Target, WbqC family protein from Tunicatimonas: MDTIALVESYYLPCLAYFASIRSSTKILLDNSETYIKQSYRNRCYILGANKIQPLSVPVHRGSGKVCTKDVRVAYGNRWQNNHWRSIASAYGKTPFFAHFADEFHDILFHQHKYLIDLNVDLLSKCLELLQWKHTIHFCQDNDTFIEKKPINDYRGQIQISETKFKNYQFQPIQYMQAFGKDFAPNLSIIDLLFCEGPRADYIIQHSLIQR
Starting binder, a 94-residue minibinder: MTKAELYTKQALEMGKALEKNPKLAKLMHEYLKKLVEKKPELKKMFGEALNELSPKNFAIYLVGKMMAMALQGELEDVFEEIVKVFNKYYKEVQ

Predicted structure:
Amino acid sequence: MDTIALVESYYLPCLAYFASIRSSTKILLDNSETYIKQSYRNRCYILGANKIQPLSVPVHRGSGKVCTKDVRVAYGNRWQNNHWRSIASAYGKTPFFAHFADEFHDILFHQHKYLIDLNVDLLSKCLELLQWKHTIHFCQDNDTFIEKKPINDYRGQIQISETKFKNYQFQPIQYMQAFGKDFAPNLSIIDLLFCEGPRADYIIQHSLIQR
Amino acid sequence: MTKAELYTKQALEMGKALEKNPKLAKLMHEYLKKLVEKKPELKKMFGEALNELSPKNFAIYLVGKMMAMALQGELEDVFEEIVKVFNKYYKEVQ
Repeated sequence: MDTIALVESYYLPCLAYFASIRSSTKILLDNSETYIKQSYRNRCYILGANKIQPLSVPVHRGSGKVCTKDVRVAYGNRWQNNHWRSIASAYGKTPFFAHFADEFHDILFHQHKYLIDLNVDLLSKCLELLQWKHTIHFCQDNDTFIEKKPINDYRGQIQISETKFKNYQFQPIQYMQAFGKDFAPNLSIIDLLFCEGPRADYIIQHSLIQR
Repeated sequence: MTKAELYTKQALEMGKALEKNPKLAKLMHEYLKKLVEKKPELKKMFGEALNELSPKNFAIYLVGKMMAMALQGELEDVFEEIVKVFNKYYKEVQ
């Protein structure tokens, strides 16, 4: 169906994010929202040898509210090296790390000025690796695609504290992960891509049950 | 060259050949369907993927799992059997 998924701009988004957008043809990113700290906007979760590990992109911010589109990436520390070391340590022995690693590395080490540009480049790469044909658009663009197409608004439904969809139940299919005895659900999509590669689309497809 | 390095090189070369030759990818897919019925551990690894993926995407999946076997030093006899069958089918489709 030719629908639009309205979502936030997240850093290396979790599986639930991809499950929400999968059935749409277009992704509409809300770049005009107020930025929220300690959220998926600059943070993802991966499975390291000892624990689920957050990776947080440092950002500049003033003392007041700022639109997400205006949030700038901070380069005062070596976050790119730290994130990549964590990713390589977590996933270096997984089946598809060698297949995908260089593409993610190149994007992570590009000097993005704005957080949203980093997130969009990574999202676009993830869609490519999933073999999905979605197009990415922004709220308030002068783009003529704003036709009377159905919009599925998922904003606010995918949060670190809780993922709760209005019309779906998120039940991820288990897959073999690099570490741990128990399955760690809803990590960054790179956990799924590095562990399952071409099978990722099937796993995402069967992770939502319509209510 | 270490054994892991040798196995990694073999898996990558197999992947390139499978990408270029749809008939070879199809033959390997059919072979693996038979193999997993004989070996329960491989059924866990490949069974769902064999049903879910086209031969082309399964070939990518197979190579990725073989890379993991090579890096972990596990299931060497299975790895070598798959390479042997691949080489047989490669000759057959020439």
Nothing here was measured: the structures, and the effect of each swap on binding, were all inferred with a structure prediction model.

Step 1 made two neighboring swaps on the binder's helix 4, Ile60Leu and Tyr61Arg. Predicted binding was greatly reduced, so the starting design remained the best design so far. Before the change, Ile60 lay against the target's His99 and Pro198, while Tyr61 covered the target's Phe96, Pro198 and Arg199. Afterwards the model could no longer place either residue reliably. Arg61 gave up an aromatic ring and brought a positive charge towards the target's Arg199, which may have hurt, but the pair doesn't show how much Leu60 contributed.

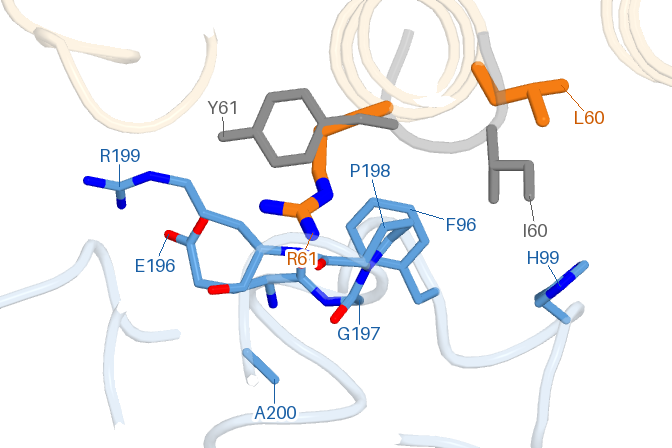
Ile60Leu and Tyr61Arg laid onto the earlier design's pose, with old side chains in gray, new ones in orange and target residues, including Phe96, His99, Pro198 and Arg199, in blue. Dashes in these pictures mark polar contacts in a single prediction; the description keeps to bonds found in a majority of the models.

Step 2 combined Glu48Ala, on helix 3, with Leu53Trp, in the loop that follows. The variant was a far poorer predicted binder, and the starting design was kept. Glu48 had formed a salt bridge with the target's Arg199, and Leu53 had rested on the target's Pro198 and Arg199. Neither replacement held a dependable position in the model. Alanine has no charge to offer Arg199, a likely part of the loss, though the much larger tryptophan arrived at the same time and its share is unknown.

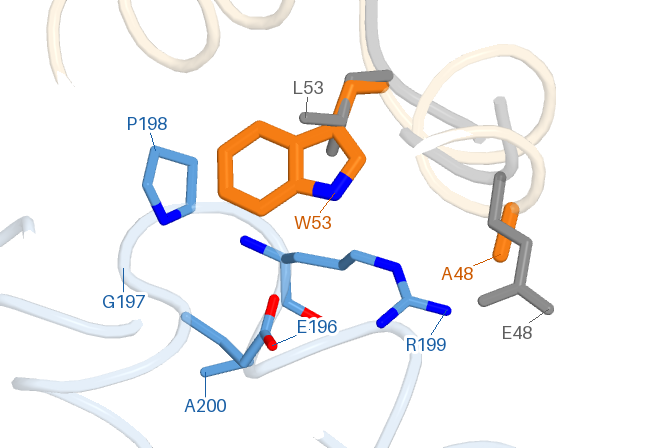
Glu48Ala and Leu53Trp laid onto the earlier design's pose, near the target's Pro198 and Arg199.

Step 3 tried Ala25Val on helix 2 and Ser54Thr in the loop before helix 4. The modelled interaction got stronger, and both swaps were carried forward. Neither position had a steady contact with the target before or after. Each new side chain is slightly larger than the old one, but the contacts don't explain the gain, and the two swaps were never separated.

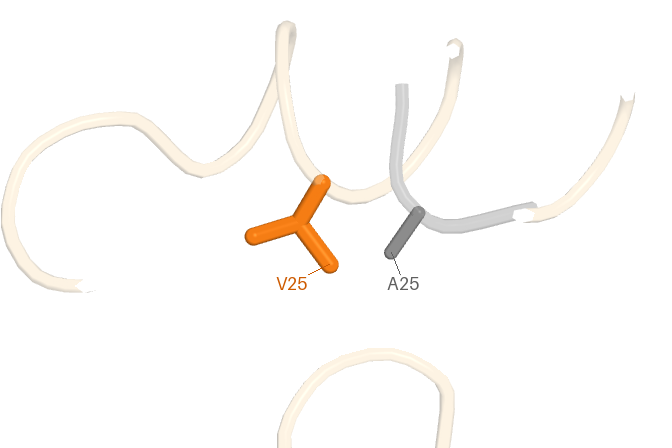
Ala25Val, with no target residue close enough to be drawn.

Step 4 worked from that improved design, with Asn21Ser in a loop and Leu71Arg on helix 4. By the model, the variant was much less likely to bind, and neither swap was kept. Position 21 touched nothing on the target in either version. Leu71 had leaned on the target's Lys93; Arg71 still did, and its side chain added hydrogen bonds to the backbone of the target's Lys93 and Thr94. More contacts thus came with a worse prediction. One possible reason is that a nonpolar side chain was traded for a charged one at this edge.

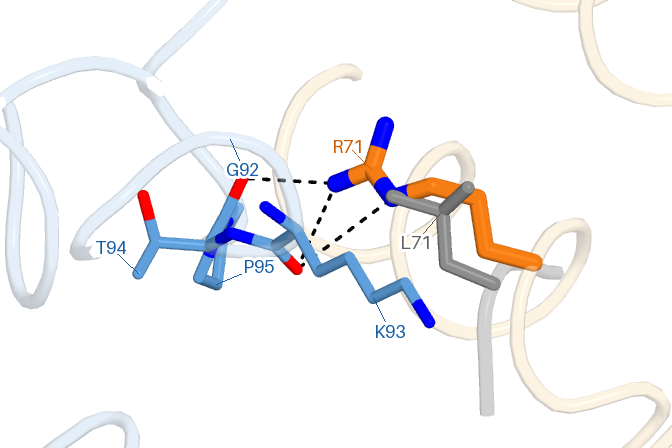
Leu71Arg beside the target's Lys93, Thr94 and Pro95.

Step 5 paired Glu48Asp on helix 3 with Glu80Lys on helix 5. Predicted binding was weaker, though the drop was smaller than in step 4, and the best design so far stood. The salt bridge from Glu48 to the target's Arg199 disappeared, leaving Asp48 with only marginal contact to the target's Arg199 and Tyr202. Aspartate keeps the negative charge but is shorter, so it probably reached Arg199 less well. Tyr61 gained a hydrogen bond to the target's Glu196, which did not make up the difference. Position 80 had no steady target contact either way.

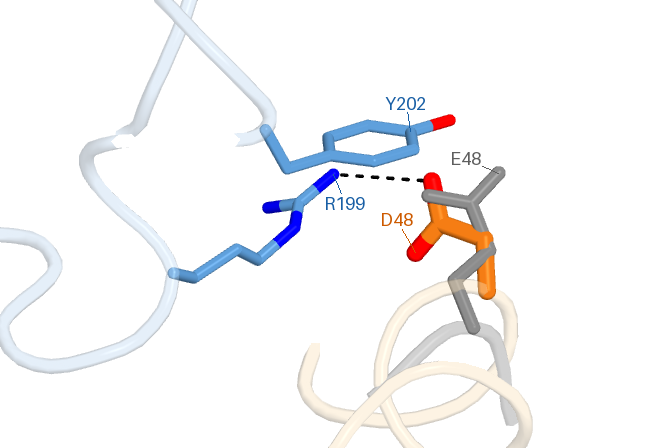
Glu48Asp near the target's Arg199 and Tyr202.

Step 6 returned to helix 4 with Ile60Val and Gly64Met. The result was a far poorer predicted binder, and the swaps were dropped. In the best design so far, Ile60 packed against the target's Phe96, His99 and Pro198, while Gly64 sat one turn further along, just brushing the target's Pro95 and Phe96. With both changed, the model lost a reliable placement for either residue. Methionine is far bulkier than glycine and may have crowded this close approach, but the smaller Val60 could also have contributed.

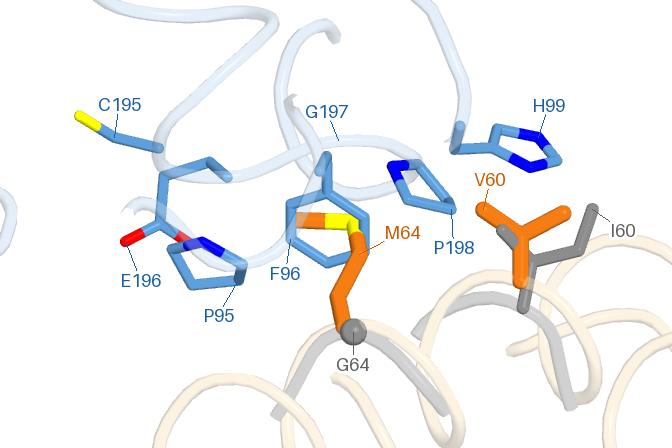
Ile60Val and Gly64Met laid onto the earlier design's pose, near the target's Pro95, Phe96, His99 and Pro198.

Step 7 brought back Asn21Ser, this time with Lys39Asn in another loop. Predicted binding was greatly improved, and both swaps joined the best design so far. Neither residue touched the target, before or after. The contacts elsewhere shifted: Leu12 on helix 1 now packed against the target's Ala98 and His99, and Tyr61 hydrogen-bonded to the target's Glu196. In exchange, Glu52 lost its salt bridge with the target's Arg199, Leu53 its contact with Pro198, and Ile60 its contact with His99. The binder may have settled slightly differently on the target, but the contacts don't show why these two swaps would cause that, or which one mattered.

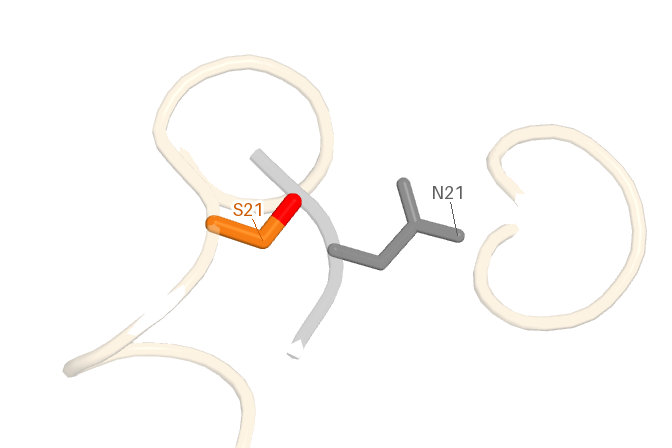
Asn21Ser, with no target residue close enough to be drawn.

Step 8 tested Leu12Met on helix 1 together with Lys65Met on helix 4. The modelled interaction became much weaker, and the design from step 7 was retained. Leu12 had packed on the target's Ala98 and His99; Met12 made no steady contact. Lys65 had both rested on the target's Pro95 and paired with the target's Glu196, and Met65 kept only the first of these. Losing the positive charge opposite Glu196 is a plausible cost. Tyr61 also lost its contacts with Glu196, so the damage was not confined to the swapped positions.

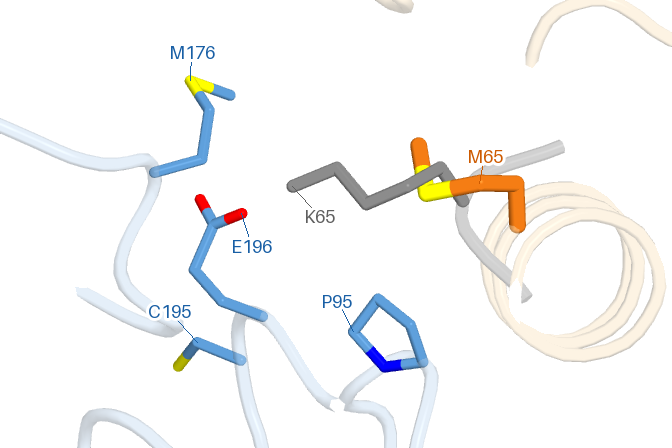
Lys65Met near the target's Pro95, Met176, Cys195 and Glu196.

Step 9 joined Ala11Met, on helix 1, to Tyr61Arg, on helix 4. By the model, this version was much less likely to bind, and it was set aside. Ala11 had only grazed the target's His99. Tyr61 had packed against the target's Phe96, Glu196 and Arg199 and hydrogen-bonded to Glu196. The model placed neither new residue dependably. As in step 1, the lost aromatic ring and the added positive charge near Arg199 offer a likely explanation, although Met11 may have played a part.

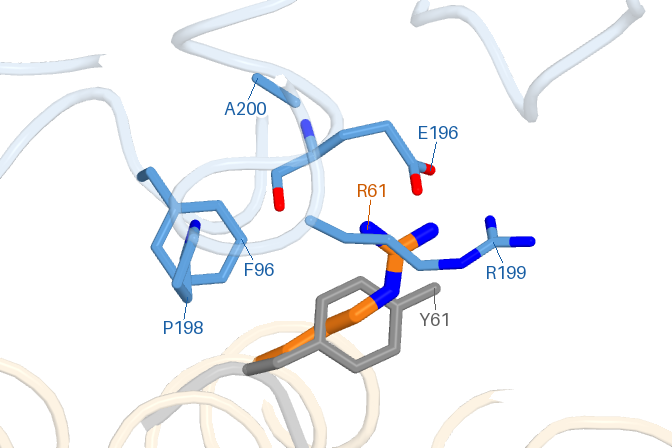
Tyr61Arg laid onto the earlier design's pose, near the target's Phe96, Glu196, Pro198 and Arg199.

Step 10 put Gly15Ser on helix 1 and Ala68Gln on helix 4. Predicted binding fell sharply, leaving the best design so far unchanged. Gln68 still lay against the target's Pro95, just as Ala68 had, while Ser15 lost the faint touch Gly15 had made with the target's His99. The larger shift was at Leu12, which came away from the target's Ala98 and His99. Ile60 regained His99, and Glu52 regained its salt bridge with Arg199, without rescuing the prediction. A longer, polar side chain may suit the surface of Pro95 less well than alanine, but Ser15 was present too.

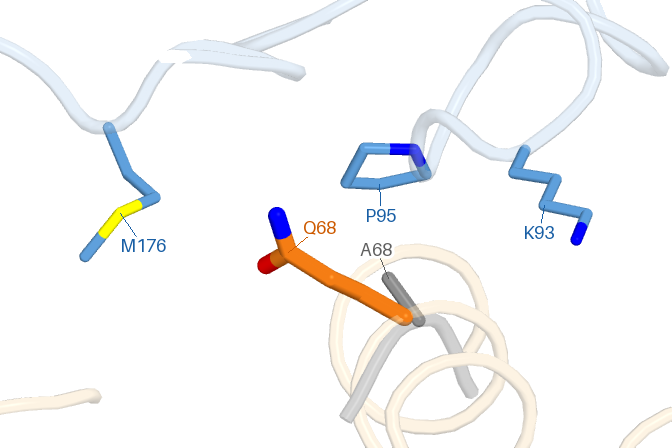
Ala68Gln near the target's Lys93, Pro95 and Met176.

Step 11 placed Gly64Ile and Leu71Thr on helix 4. The variant was a much poorer predicted binder, so neither swap was adopted. Ile64 packed on the target's Pro95, Phe96 and His99, where Gly64 had made only slight contact with the first two. Thr71 lost the light contact Leu71 had with the target's Lys93. Meanwhile, two salt bridges vanished: Glu48 with Arg199, and Lys65 with Glu196. The added bulk at position 64 may have pushed the helix away from its better arrangement, gaining local contact at the expense of charge pairs.

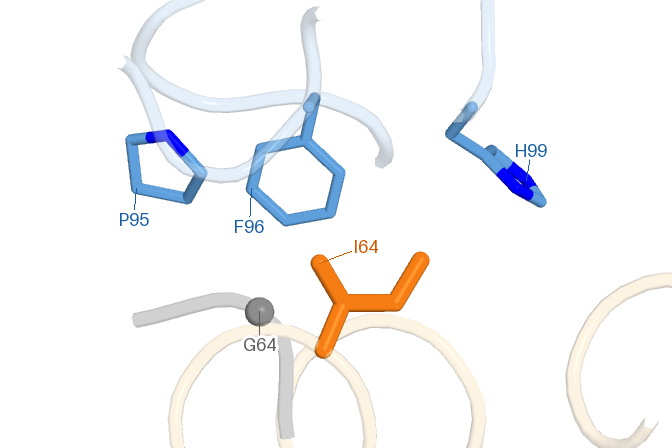
Gly64Ile against the target's Pro95, Phe96 and His99.

Step 12 changed two contact residues at once, with Glu48Gly on helix 3 and Tyr61Arg on helix 4. Predicted binding was drastically reduced, and the best design so far was kept. Glu48 had bridged to the target's Arg199 and had both packed on and hydrogen-bonded to the target's Tyr202. Tyr61 had held the target's Phe96, Glu196 and Arg199. Neither replacement had a trustworthy position in the model. Around Arg199, the pair removed a negative charge and added a positive one, a probable reason for the loss, though the two effects can't be divided.

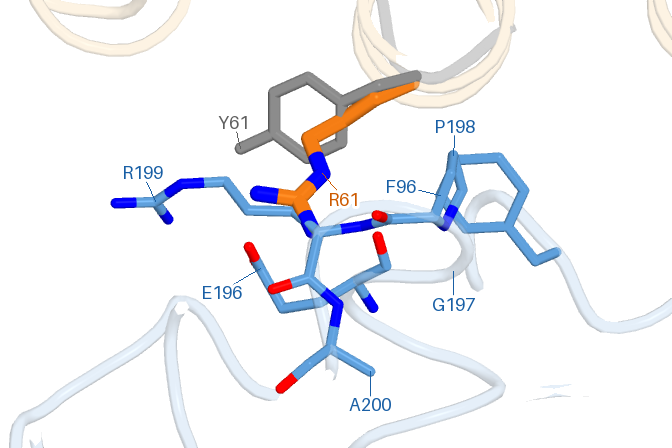
Tyr61Arg laid onto the earlier design's pose, near the target's Phe96, Glu196, Pro198 and Arg199.

Step 13 tried Leu12Val on helix 1 and Ala49Gly on helix 3. The modelled interaction got weaker, but not drastically, and the swaps were not carried forward. Val12 lost the packing that Leu12 had made on the target's Ala98 and His99, perhaps because its side chain is shorter. Gly49 had only a marginal contact with the target's Tyr202, in place of Ala49's equally slight one with Arg199. Glu48 exchanged its salt bridge with Arg199 for a hydrogen bond from its own backbone, and Ile60 gained contacts with Phe96 and His99.

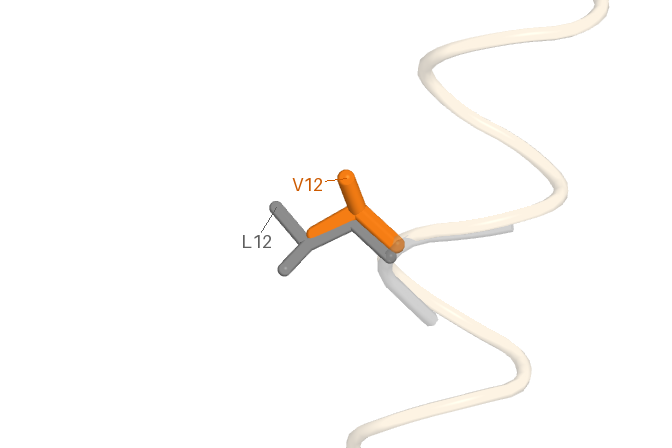
Leu12Val, with the old binder laid onto the new pose and no target residue close enough to be drawn.

Step 14 revisited helix 1 with Leu12Met and Gly15Ala. Predicted binding was essentially unchanged, so the best design so far stayed in place. Met12 packed on the target's Ala98 and His99 as Leu12 had, and Ala15 kept the same faint touch on His99. Both leucine and methionine are sizeable nonpolar side chains, which probably explains why this patch accepted either one here.

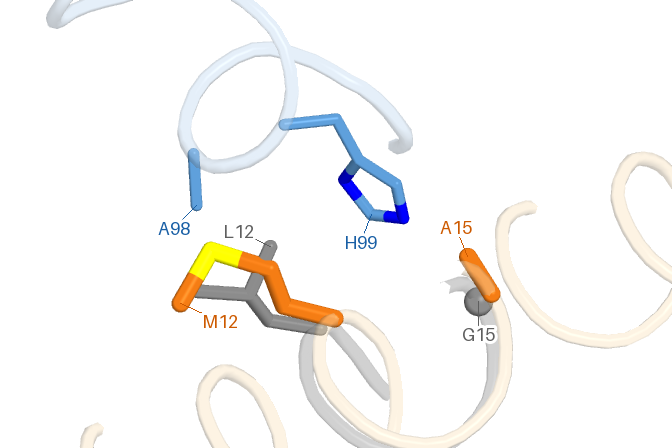
Leu12Met and Gly15Ala near the target's Ala98 and His99.

Step 15 combined Asn57Gln and Gly64Ile, both on helix 4. By the model, the variant was far less likely to bind, and it was not kept. Gln57 preserved both the hydrogen bond to the target's Gln131 and the packing on Pro198. Ile64 again gained packing on the target's Pro95, Phe96 and His99, but Glu48 lost its salt bridge with Arg199, Tyr61 its packing on Glu196, and Met67 its contact with Pro95. As in step 11, bulk at position 64 may have disturbed the surrounding fit, though Gln57 can't be cleared.

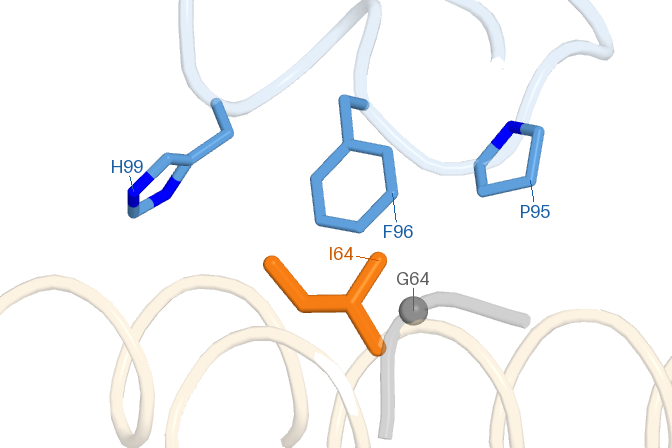
Gly64Ile against the target's Pro95, Phe96 and His99.

The overall best was therefore the design from step 7, carrying Asn21Ser, Ala25Val, Lys39Asn and Ser54Thr. It was a far better predicted binder than the starting design.

Final binder: MTKAELYTKQALEMGKALEKSPKLVKLMHEYLKKLVEKNPELKKMFGEALNELTPKNFAIYLVGKMMAMALQGELEDVFEEIVKVFNKYYKEVQ

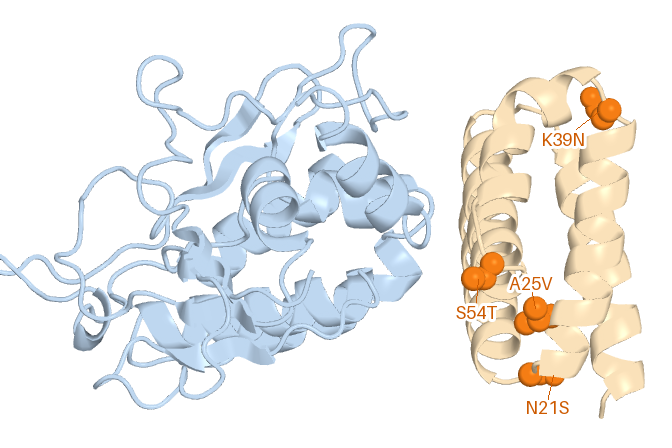
The whole final complex, with the target in pale blue, the binder in pale orange and the side chains that differ from the start as orange spheres.

For this target, the predictions favored a helix 4 that lies close to the surface. Position 60 is best kept as isoleucine, since variants with leucine or valine fared badly, though always alongside another swap. Position 61 wants tyrosine, facing Phe96, Glu196 and Arg199; arginine failed in three different pairings. Positions 64 and 68 seem to need small residues beside Pro95: methionine or isoleucine at 64 and glutamine at 68 all came with large losses, even where contacts were kept or gained. Leucine at 71 looks preferable to arginine or threonine, with the same caution about paired swaps.

Charges should complement the target. Glutamate at 48 suits Arg199, and its shorter or uncharged replacements all accompanied weaker predictions. Lysine at 65 suits Glu196. On helix 1, position 12 favors a long nonpolar side chain against Ala98 and His99; methionine matched leucine in one pairing, but not when Lys65 was also lost. Asn57 supplies a hydrogen bond to Gln131, which glutamine could also make, though its effect on binding was never isolated.

What to avoid is bulk where the helix sits close, positive charge near Arg199, and the assumption that more contacts mean a better binder. Both predicted improvements came from swaps that never touched the target, so positions away from the interface deserve testing too, even when the reason for a gain remains unclear.